# Reading the interface of a minibinder for ribonuclease HII

Target, bacterial ribonuclease HII: MISRKEFDNTIKQKYNVKLISGSDESGRGCIAGPLVAASVILKDDYFNSKIKDSKLLSSKLREQLFDEIINNCLAYQIRIVSAKQVDQLNPLQASLQAIQQTIQKLKIKPELALIDGNKNIDLKDYKSICIIKGDDKSFSISCASILAKVTRDKILNELSLKYPMYGFDKHKGYCTQFHLQAVKKYGVIENVHRKSYKPILQILNNSKN

Starting minibinder, 66 residues: MDEEQIQVQAVVRLLARRAGASDLDDLEEAVQEVLDDNDVAPGDLSEEELQEIIARYNARQRRRRQ

This is the structural model for those sequences.
Amino acid sequence: MISRKEFDNTIKQKYNVKLISGSDESGRGCIAGPLVAASVILKDDYFNSKIKDSKLLSSKLREQLFDEIINNCLAYQIRIVSAKQVDQLNPLQASLQAIQQTIQKLKIKPELALIDGNKNIDLKDYKSICIIKGDDKSFSISCASILAKVTRDKILNELSLKYPMYGFDKHKGYCTQFHLQAVKKYGVIENVHRKSYKPILQILNNSKN
Amino acid sequence: MDEEQIQVQAVVRLLARRAGASDLDDLEEAVQEVLDDNDVAPGDLSEEELQEIIARYNARQRRRRQ
């Protein structure tokens, strides 16, 4: 098994490029809160082995990794897509468009954009590839994953202060039994819950009866 | 409860028995996170992904003790 940094170097060699970006999103599957996409171009010599285990780390340690990535990147972009905007599109298109926007707004144009997932993005004037489970394989995608996750988690923590009965600080907007029971008891929150998502739609339809 | 929610609960119960997990809320959160991260349905979880869920659950339990 090769390291995530070696994976990125192998991609650079295979495609004969020196400058790559990594992209990921957080929260596409959540029934509440924003979807957040991030793209990053890292300095060539930057590496941190703790990034491979970032999903196992405390929120405090992930925030420290966020700061480290920012200090060791050549460029980054973060895009926040509201629950309302997700509903206006659909979950997949909201994710793909957000990722596209973060790549296009990077202040340095990557020669090749590595995008987490299995869905191609038609990026005018950019070359891109999709990496299935890219946050586990690519160092650049792993770093983008941290940028998106930390940004989104902070927003959900703030929602928890405003709406403490829903559990946003714990489930981070995922469709858990606790979350659904809170929605049934206290109601769907306008501009927070994603009304187009099946569990929320079912609650809304049942309340009309 | 819709079919996906039923499948998630089945995964939670399976892993609770396999891992001896007592905090079913934390386990369910780890399941949902892995499903989203890997863009996979609950019926399609691989053994590797089930082990990933257990690892994230155990990390949550260690943080709660600290």
């Amino acid at each position: 098994m090769i390291s995530r940094k070696e994976f990125d170097n192998t991609i650079k060699q295979k495609y004969n490029v020196k400058l790559i970006s990594g992209s990921d999103e957080s929260g596409r599957g959540c029934i509440a809160g924003p979807l957040v996409a991030a793209s990053v171009i890292l300095k060539d010599d930057y590496f941190n082995s703790k990034i491979k285990d970032s999903k196992l780390l405390s929120s405090k340690l992930r925030e420290q990794l966020f700061d480290e990535i920012i200090n060791n990147c050549l460029a980054y972009q973060i895009r926040i897509v509201s629950a309302k905007q997700v509903d206006q599109l659909n979950p997949l298109q909201a994710s793909l468009q957000a990722i596209q926007q973060t790549i296009q707004k990077l202040k340095i144009k990557p020669e090749l954009a590595l995008i987490d997932g299995n869905k191609n993005i038609d990026l005018k004037d950019y070359k891109s590839i999709c990496i299935i489970k890219g946050d586990d394989k690519s160092f650049s995608i792993s770093c983008a994953s941290i940028l998106a996750k930390v940004t989104r988690d902070k927003i959900l923590n703030e929602l928890s202060l405003k709406y403490p009965m829903y559990g946003f600080d714990k489930h981070k907007g995922y469709c858990t039994q606790f979350h659904l029971q809170a929605v049934k008891k206290y109601g769907v929150i306008e501009n927070v819950h994603r009304k187009s998502y099946k569990p929320i739609l079912q609650i809304l339809n049942n309340s009309k009866n | 409860m819709d079919e996906e929610q039923i499948q998630v609960q089945a995964v939670v119960r399976l892993l609770a028995r396999r891992a001896g997990a007592s905090d079913l809320d934390d386990l369910e959160e780890a399941v949902q996170e892995v499903l989203d991260d890997n863009d996979v349905a609950p019926g399609d979880l691989s053994e590797e992904e089930l082990q990933e869920i257990i690892a994230r659950y155990n990390a949550r339990q260690r943080r709660r003790r600290q």

The site combines target loops around Gly29 and Tyr174, a patch from Leu56 to Ser58, and basic residues including Arg28, Lys55, Lys133 and Lys149. The binder meets it mainly with helices 2 and 3. All structures and outcomes here are model predictions, untested by experiment.

Each variant is compared with the working design, the best so far.

## 1. p.Asp36Asn

Problem: Judge the p.Asp36Asn variant: does predicted binding drop?

Solution: Yes, sharply. Binder Asp36, in helix 2, hydrogen-bonds to the target's Gly29 backbone and Tyr174. Asparagine keeps the shape but removes the charge, suggesting that the carboxylate matters, despite target Glu25 nearby. The variant cannot be placed reliably.

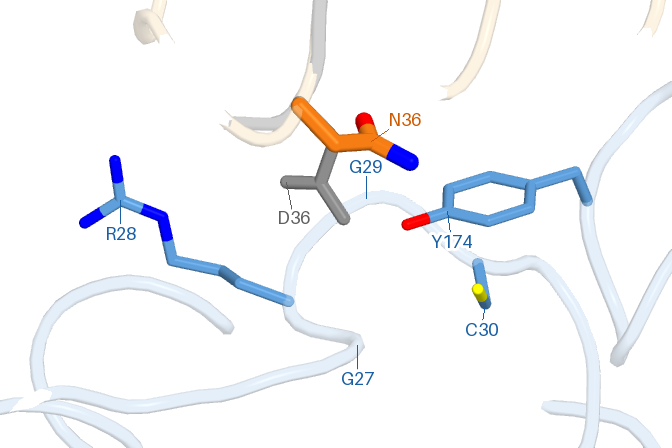
p.Asp36Asn overlaid on the earlier pose, with the old side chain gray, the new orange, and target residues, including Gly29 and Tyr174, blue. Dashes in these pictures mark polar contacts in a single prediction; some don't hold up in repeat predictions, and the text doesn't count them.

## 2. p.Asp36Leu

Problem: Does p.Asp36Leu weaken or strengthen the modelled grip?

Solution: It weakens it greatly, again leaving no dependable pose. Leucine's side chain cannot make aspartate's hydrogen bonds, and hydrophobic bulk beside target Tyr174 appears to be no substitute. Binder Asp36 stays.

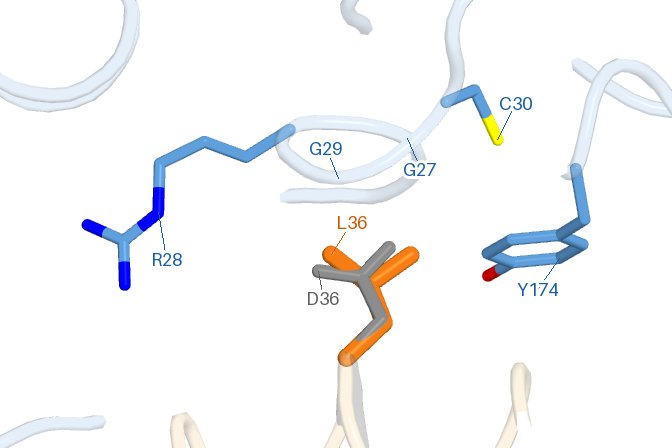
p.Asp36Leu overlaid on the earlier pose, near target Gly29 and Tyr174.

## 3. p.Arg63Tyr

Problem: Identify the impact of p.Arg63Tyr on predicted binding strength.

Solution: It increases greatly. In helix 3, binder Arg63 hydrogen-bonds to the backbone of target Leu56 and Leu57 and rests against Ser58. Tyrosine gives up those bonds and lies against Leu57 and Ser58, a surface that seems to suit a broad ring. Although binder Glu29 loses contact with target Lys170, this becomes the working design.

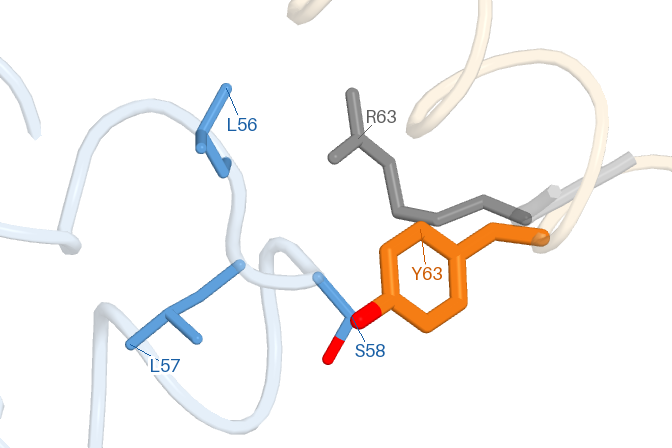
p.Arg63Tyr beside target Leu56, Leu57 and Ser58.

## 4. p.Asp25Ile + p.Arg60Tyr

Problem: Is p.Asp25Ile + p.Arg60Tyr predicted to be a stronger binder?

Solution: No, much weaker. Binder Asp25, in helix 2, only grazes target Lys170 and Phe178, while Arg60, in helix 3, has no consistent partner. These sparse contacts do not explain the loss, and the variant's placement is uncertain. Neither change is kept.

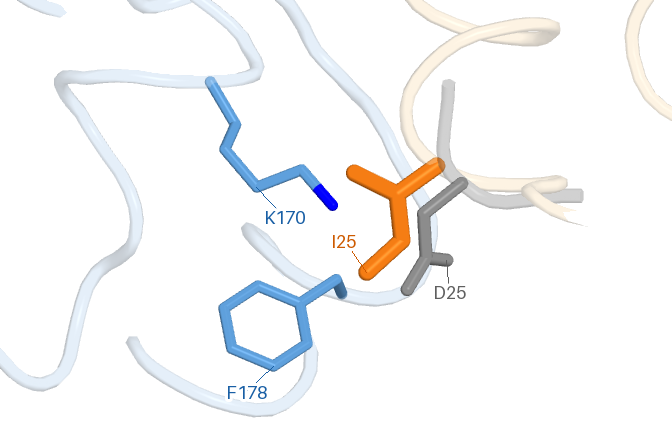
p.Asp25Ile near target Lys170 and Phe178.

## 5. p.Tyr63Thr

Problem: Judge the p.Tyr63Thr variant: does computed binding drop?

Solution: Yes, steeply. Where the binder's tyrosine covers target Leu57 and Ser58, threonine merely brushes Ser58. It is probably too short to span the patch, and tyrosine stays.

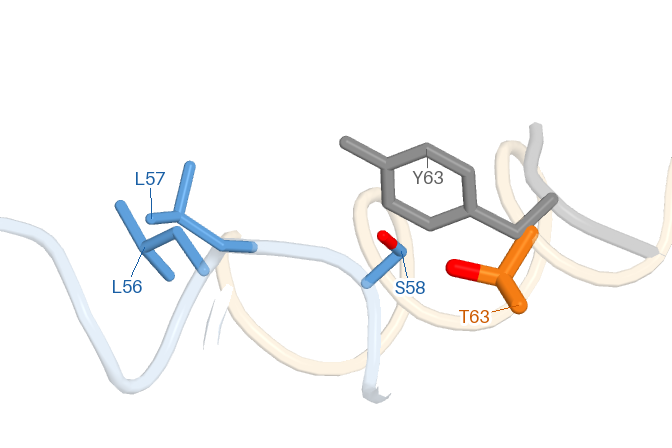
p.Tyr63Thr beside target Leu56, Leu57 and Ser58.

## 6. p.Asp37Ala + p.Asp39Gln

Problem: Does p.Asp37Ala + p.Asp39Gln weaken or strengthen the predicted grip?

Solution: It weakens it severely, with no trustworthy pose. Binder Asp37, in helix 2, forms a salt bridge with target Lys55, and Asp39, in the following loop, forms one with target Arg28. Removing both charges is the likely cause, though their shares cannot be separated. Both aspartates stay.

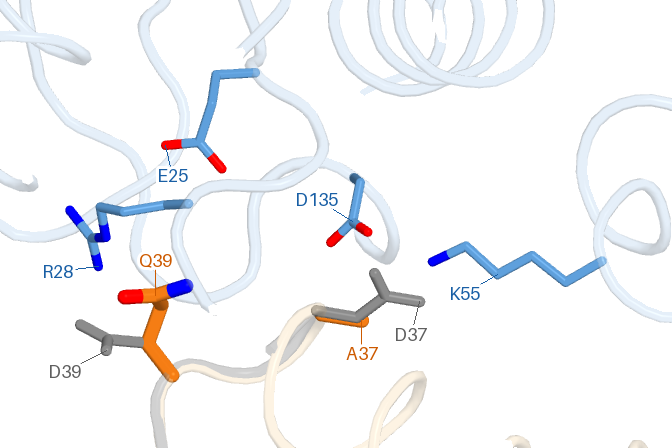
p.Asp37Ala + p.Asp39Gln overlaid on the earlier pose, near target Arg28 and Lys55.

## 7. p.Tyr63Ala

Problem: Identify the impact of p.Tyr63Ala on modelled binding strength.

Solution: It decreases greatly. Alanine loses the packing against target Leu57 and Ser58 and finds no lasting replacement. Like threonine, it suggests that removing arginine is not enough: the ring itself contributes. Tyrosine remains.

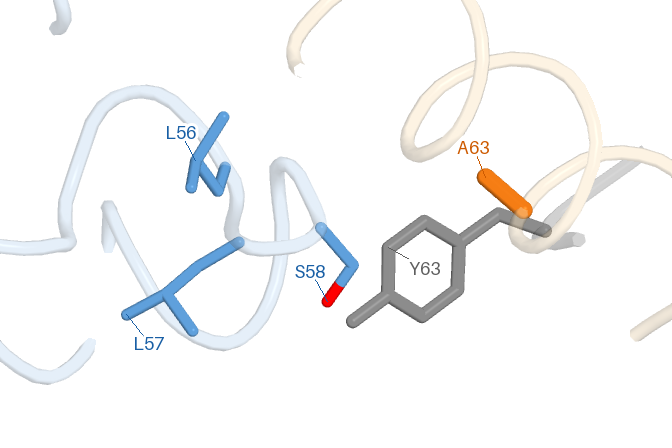
p.Tyr63Ala near target Leu56, Leu57 and Ser58.

## 8. p.Glu29Val

Problem: Is the p.Glu29Val variant expected to bind more strongly?

Solution: Yes, more strongly. At this helix 2 position, both glutamate and valine lean on target His171, so the contacts offer no clear explanation. An uncharged side chain may cost less to withdraw from water than a carboxylate lacking a salt bridge. Val29 joins the working design.

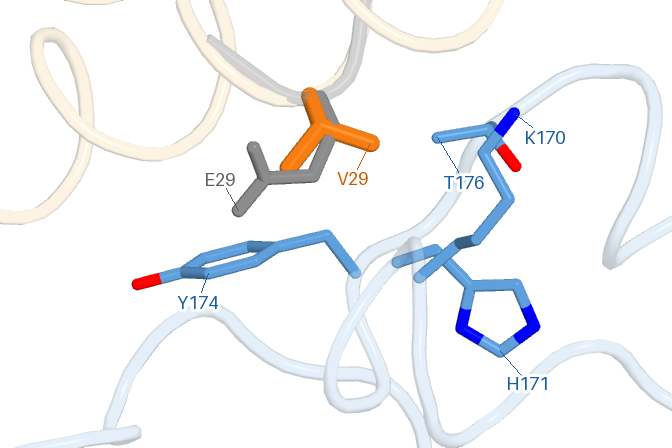
p.Glu29Val with target Lys170, His171, Tyr174 and Thr176.

## 9. p.Asp26Glu + p.Asn38Glu

Problem: Judge p.Asp26Glu + p.Asn38Glu: does predicted binding drop?

Solution: No, it holds steady. Both changes lie in helix 2. Binder position 26 loses its salt bridge to target Lys170. Position 38 turns its packing against target Lys133 into a salt bridge, but brings negative charge near target Asp136. Gains and losses may cancel, and neither change is kept.

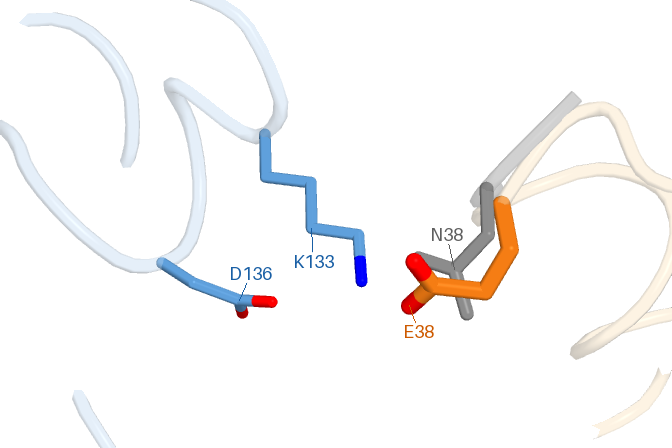
p.Asn38Glu with target Lys133 and Asp136.

## 10. p.Val29Tyr + p.Asn38Gln

Problem: Does p.Val29Tyr + p.Asn38Gln weaken or strengthen the computed grip?

Solution: Neither, it is essentially unchanged. Binder Tyr29 touches target His171, Lys172 and Tyr174 and hydrogen-bonds to Lys149. Binder Gln38 exchanges contact with target Lys133 for a hydrogen bond to Asp136. Meanwhile, binder Glu33 stops packing against target Tyr174, perhaps offsetting the additions. The working design stands.

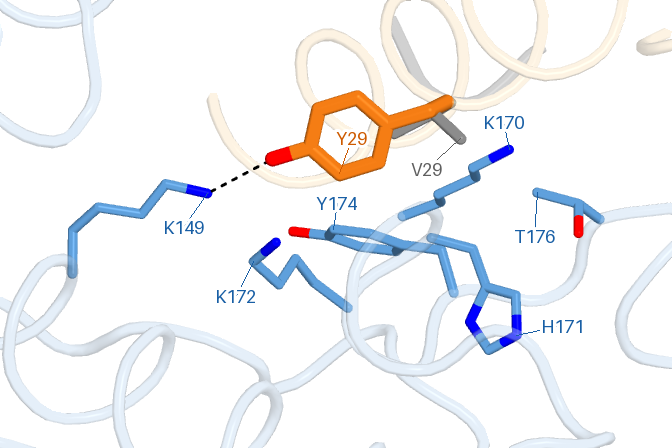
p.Val29Tyr among target Lys149, His171, Lys172 and Tyr174.

## 11. p.Gln5Leu + p.Glu28Ala

Problem: Identify the impact of p.Gln5Leu + p.Glu28Ala on predicted binding strength.

Solution: It is about the same. In helix 1, Leu5 settles against target Cys175, which glutamine only skims. In helix 2, Ala28 surrenders contact with target Thr176 and a hydrogen bond to the Gln177 backbone. Binder Asp25 takes over both, possibly compensating, while binder Gln9 lets go of Gln177. This pair is not adopted.

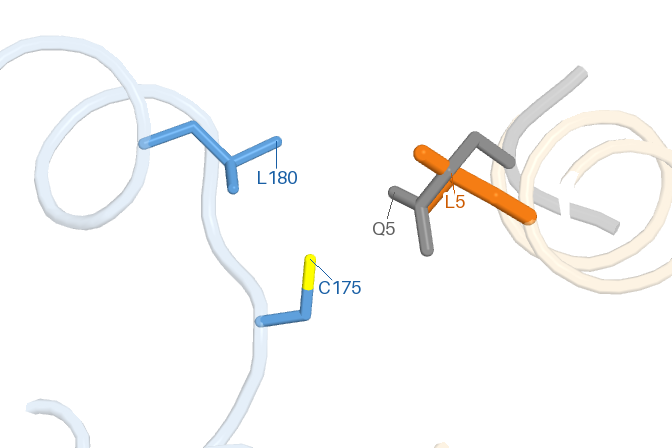
p.Gln5Leu near target Cys175 and Leu180.

## 12. p.Glu4Phe + p.Glu28Ala

Problem: Is p.Glu4Phe + p.Glu28Ala predicted to be a stronger binder?

Solution: Yes, stronger. Binder Asp25 again replaces Glu28 at target Thr176 and Gln177, and binder Gln9 disengages. Binder Gln5 now rests against target Cys175, and binder Asp36 is no longer close to the like-charged target Glu25. Position 4, in helix 1, makes no persistent contact before or after. Since p.Glu28Ala also appears in the previous, neutral pair, neither change can take sole credit. Both enter the working design.

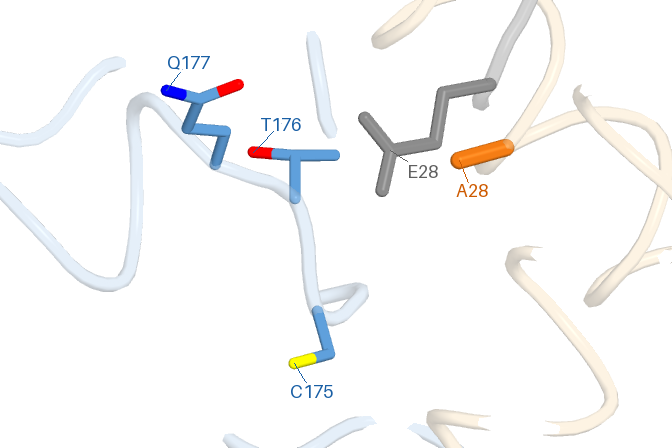
p.Glu28Ala near target Cys175, Thr176 and Gln177.

## 13. p.Gln32Arg + p.Glu49Asp

Problem: Judge p.Gln32Arg + p.Glu49Asp: does modelled binding drop?

Solution: Yes, it drops. Arg32, in helix 2, keeps glutamine's contacts with target Tyr174 and the Cys175 backbone, adding packing against Cys175. Asp49, in helix 3, retains the salt bridge to target Lys133. The cost may be indirect: binder Asp25 and Val29 lose packing against target Gln177 and Tyr174 respectively, and binder Asp36 again approaches target Glu25. The pair is set aside.

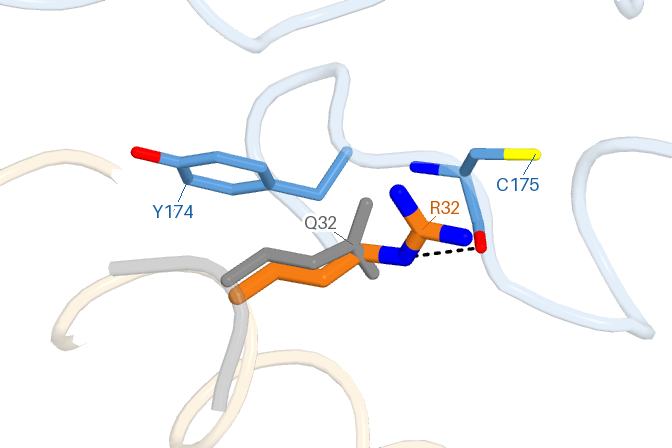
p.Gln32Arg beside target Tyr174 and Cys175.

## 14. p.Asp37Tyr

Problem: Does p.Asp37Tyr weaken or strengthen the predicted grip?

Solution: It weakens it. Tyrosine lies against target Lys55 but forfeits the salt bridge. That pairing apparently outweighs any relief from removing an acid near target Asp135. Binder Asp37 stays.

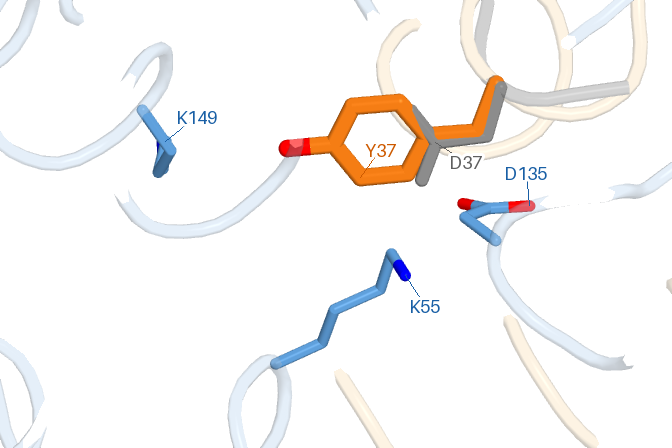
p.Asp37Tyr with target Lys55, Asp135 and Lys149.

## 15. p.Tyr63Trp

Problem: Identify the impact of p.Tyr63Trp on computed binding strength.

Solution: It is essentially unaffected. Tryptophan also covers target Leu57 and Ser58, and its added hydrogen bond to the Leu56 backbone brings no clear benefit. Aromatic packing seems to be what counts here. Tyrosine is retained.

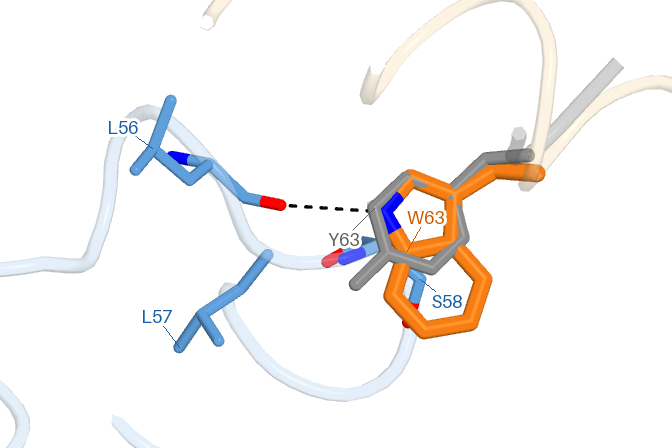
p.Tyr63Trp beside target Leu56, Leu57 and Ser58.

## What the target wants

The best design is variant 12, carrying p.Glu4Phe + p.Glu28Ala + p.Glu29Val + p.Arg63Tyr. It has a confidently modelled interface and is predicted to bind far better than the start.

Final sequence: MDEFQIQVQAVVRLLARRAGASDLDDLAVAVQEVLDDNDVAPGDLSEEELQEIIARYNARQRYRRQ

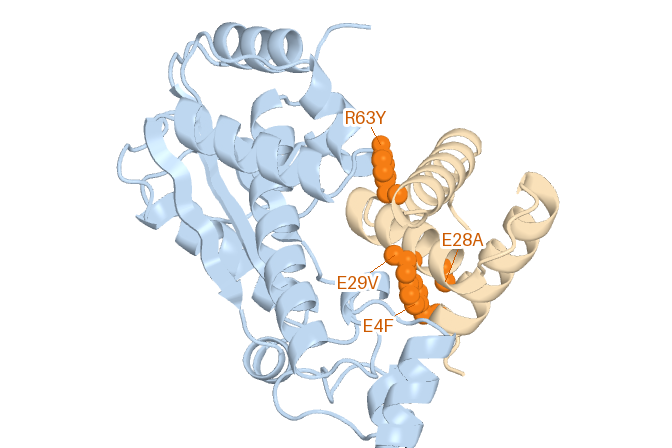
The final complex, with the target pale blue, the binder pale orange and side chains differing from the start as orange spheres.

The predictions favor an acidic stretch at the end of binder helix 2: Asp36 for target Gly29 and Tyr174, and Asp37 for target Lys55. Binder Glu33, Asp39 and Glu49 pair with target Lys149, Arg28 and Lys133 respectively, although no variant isolates their value.

They also favor a large aromatic at binder position 63, against target Leu57 and Ser58, and valine over glutamate at binder position 29, against target His171. Binder Gln32 and Asp25 supply hydrogen bonds to the target backbone around Cys175 and Gln177, while binder Phe4 and Ala28 are supported only as a pair.

To preserve predicted binding, avoid neutralizing binder Asp36 or Asp37, shrinking position 63, or assuming that extra contacts mean a tighter grip.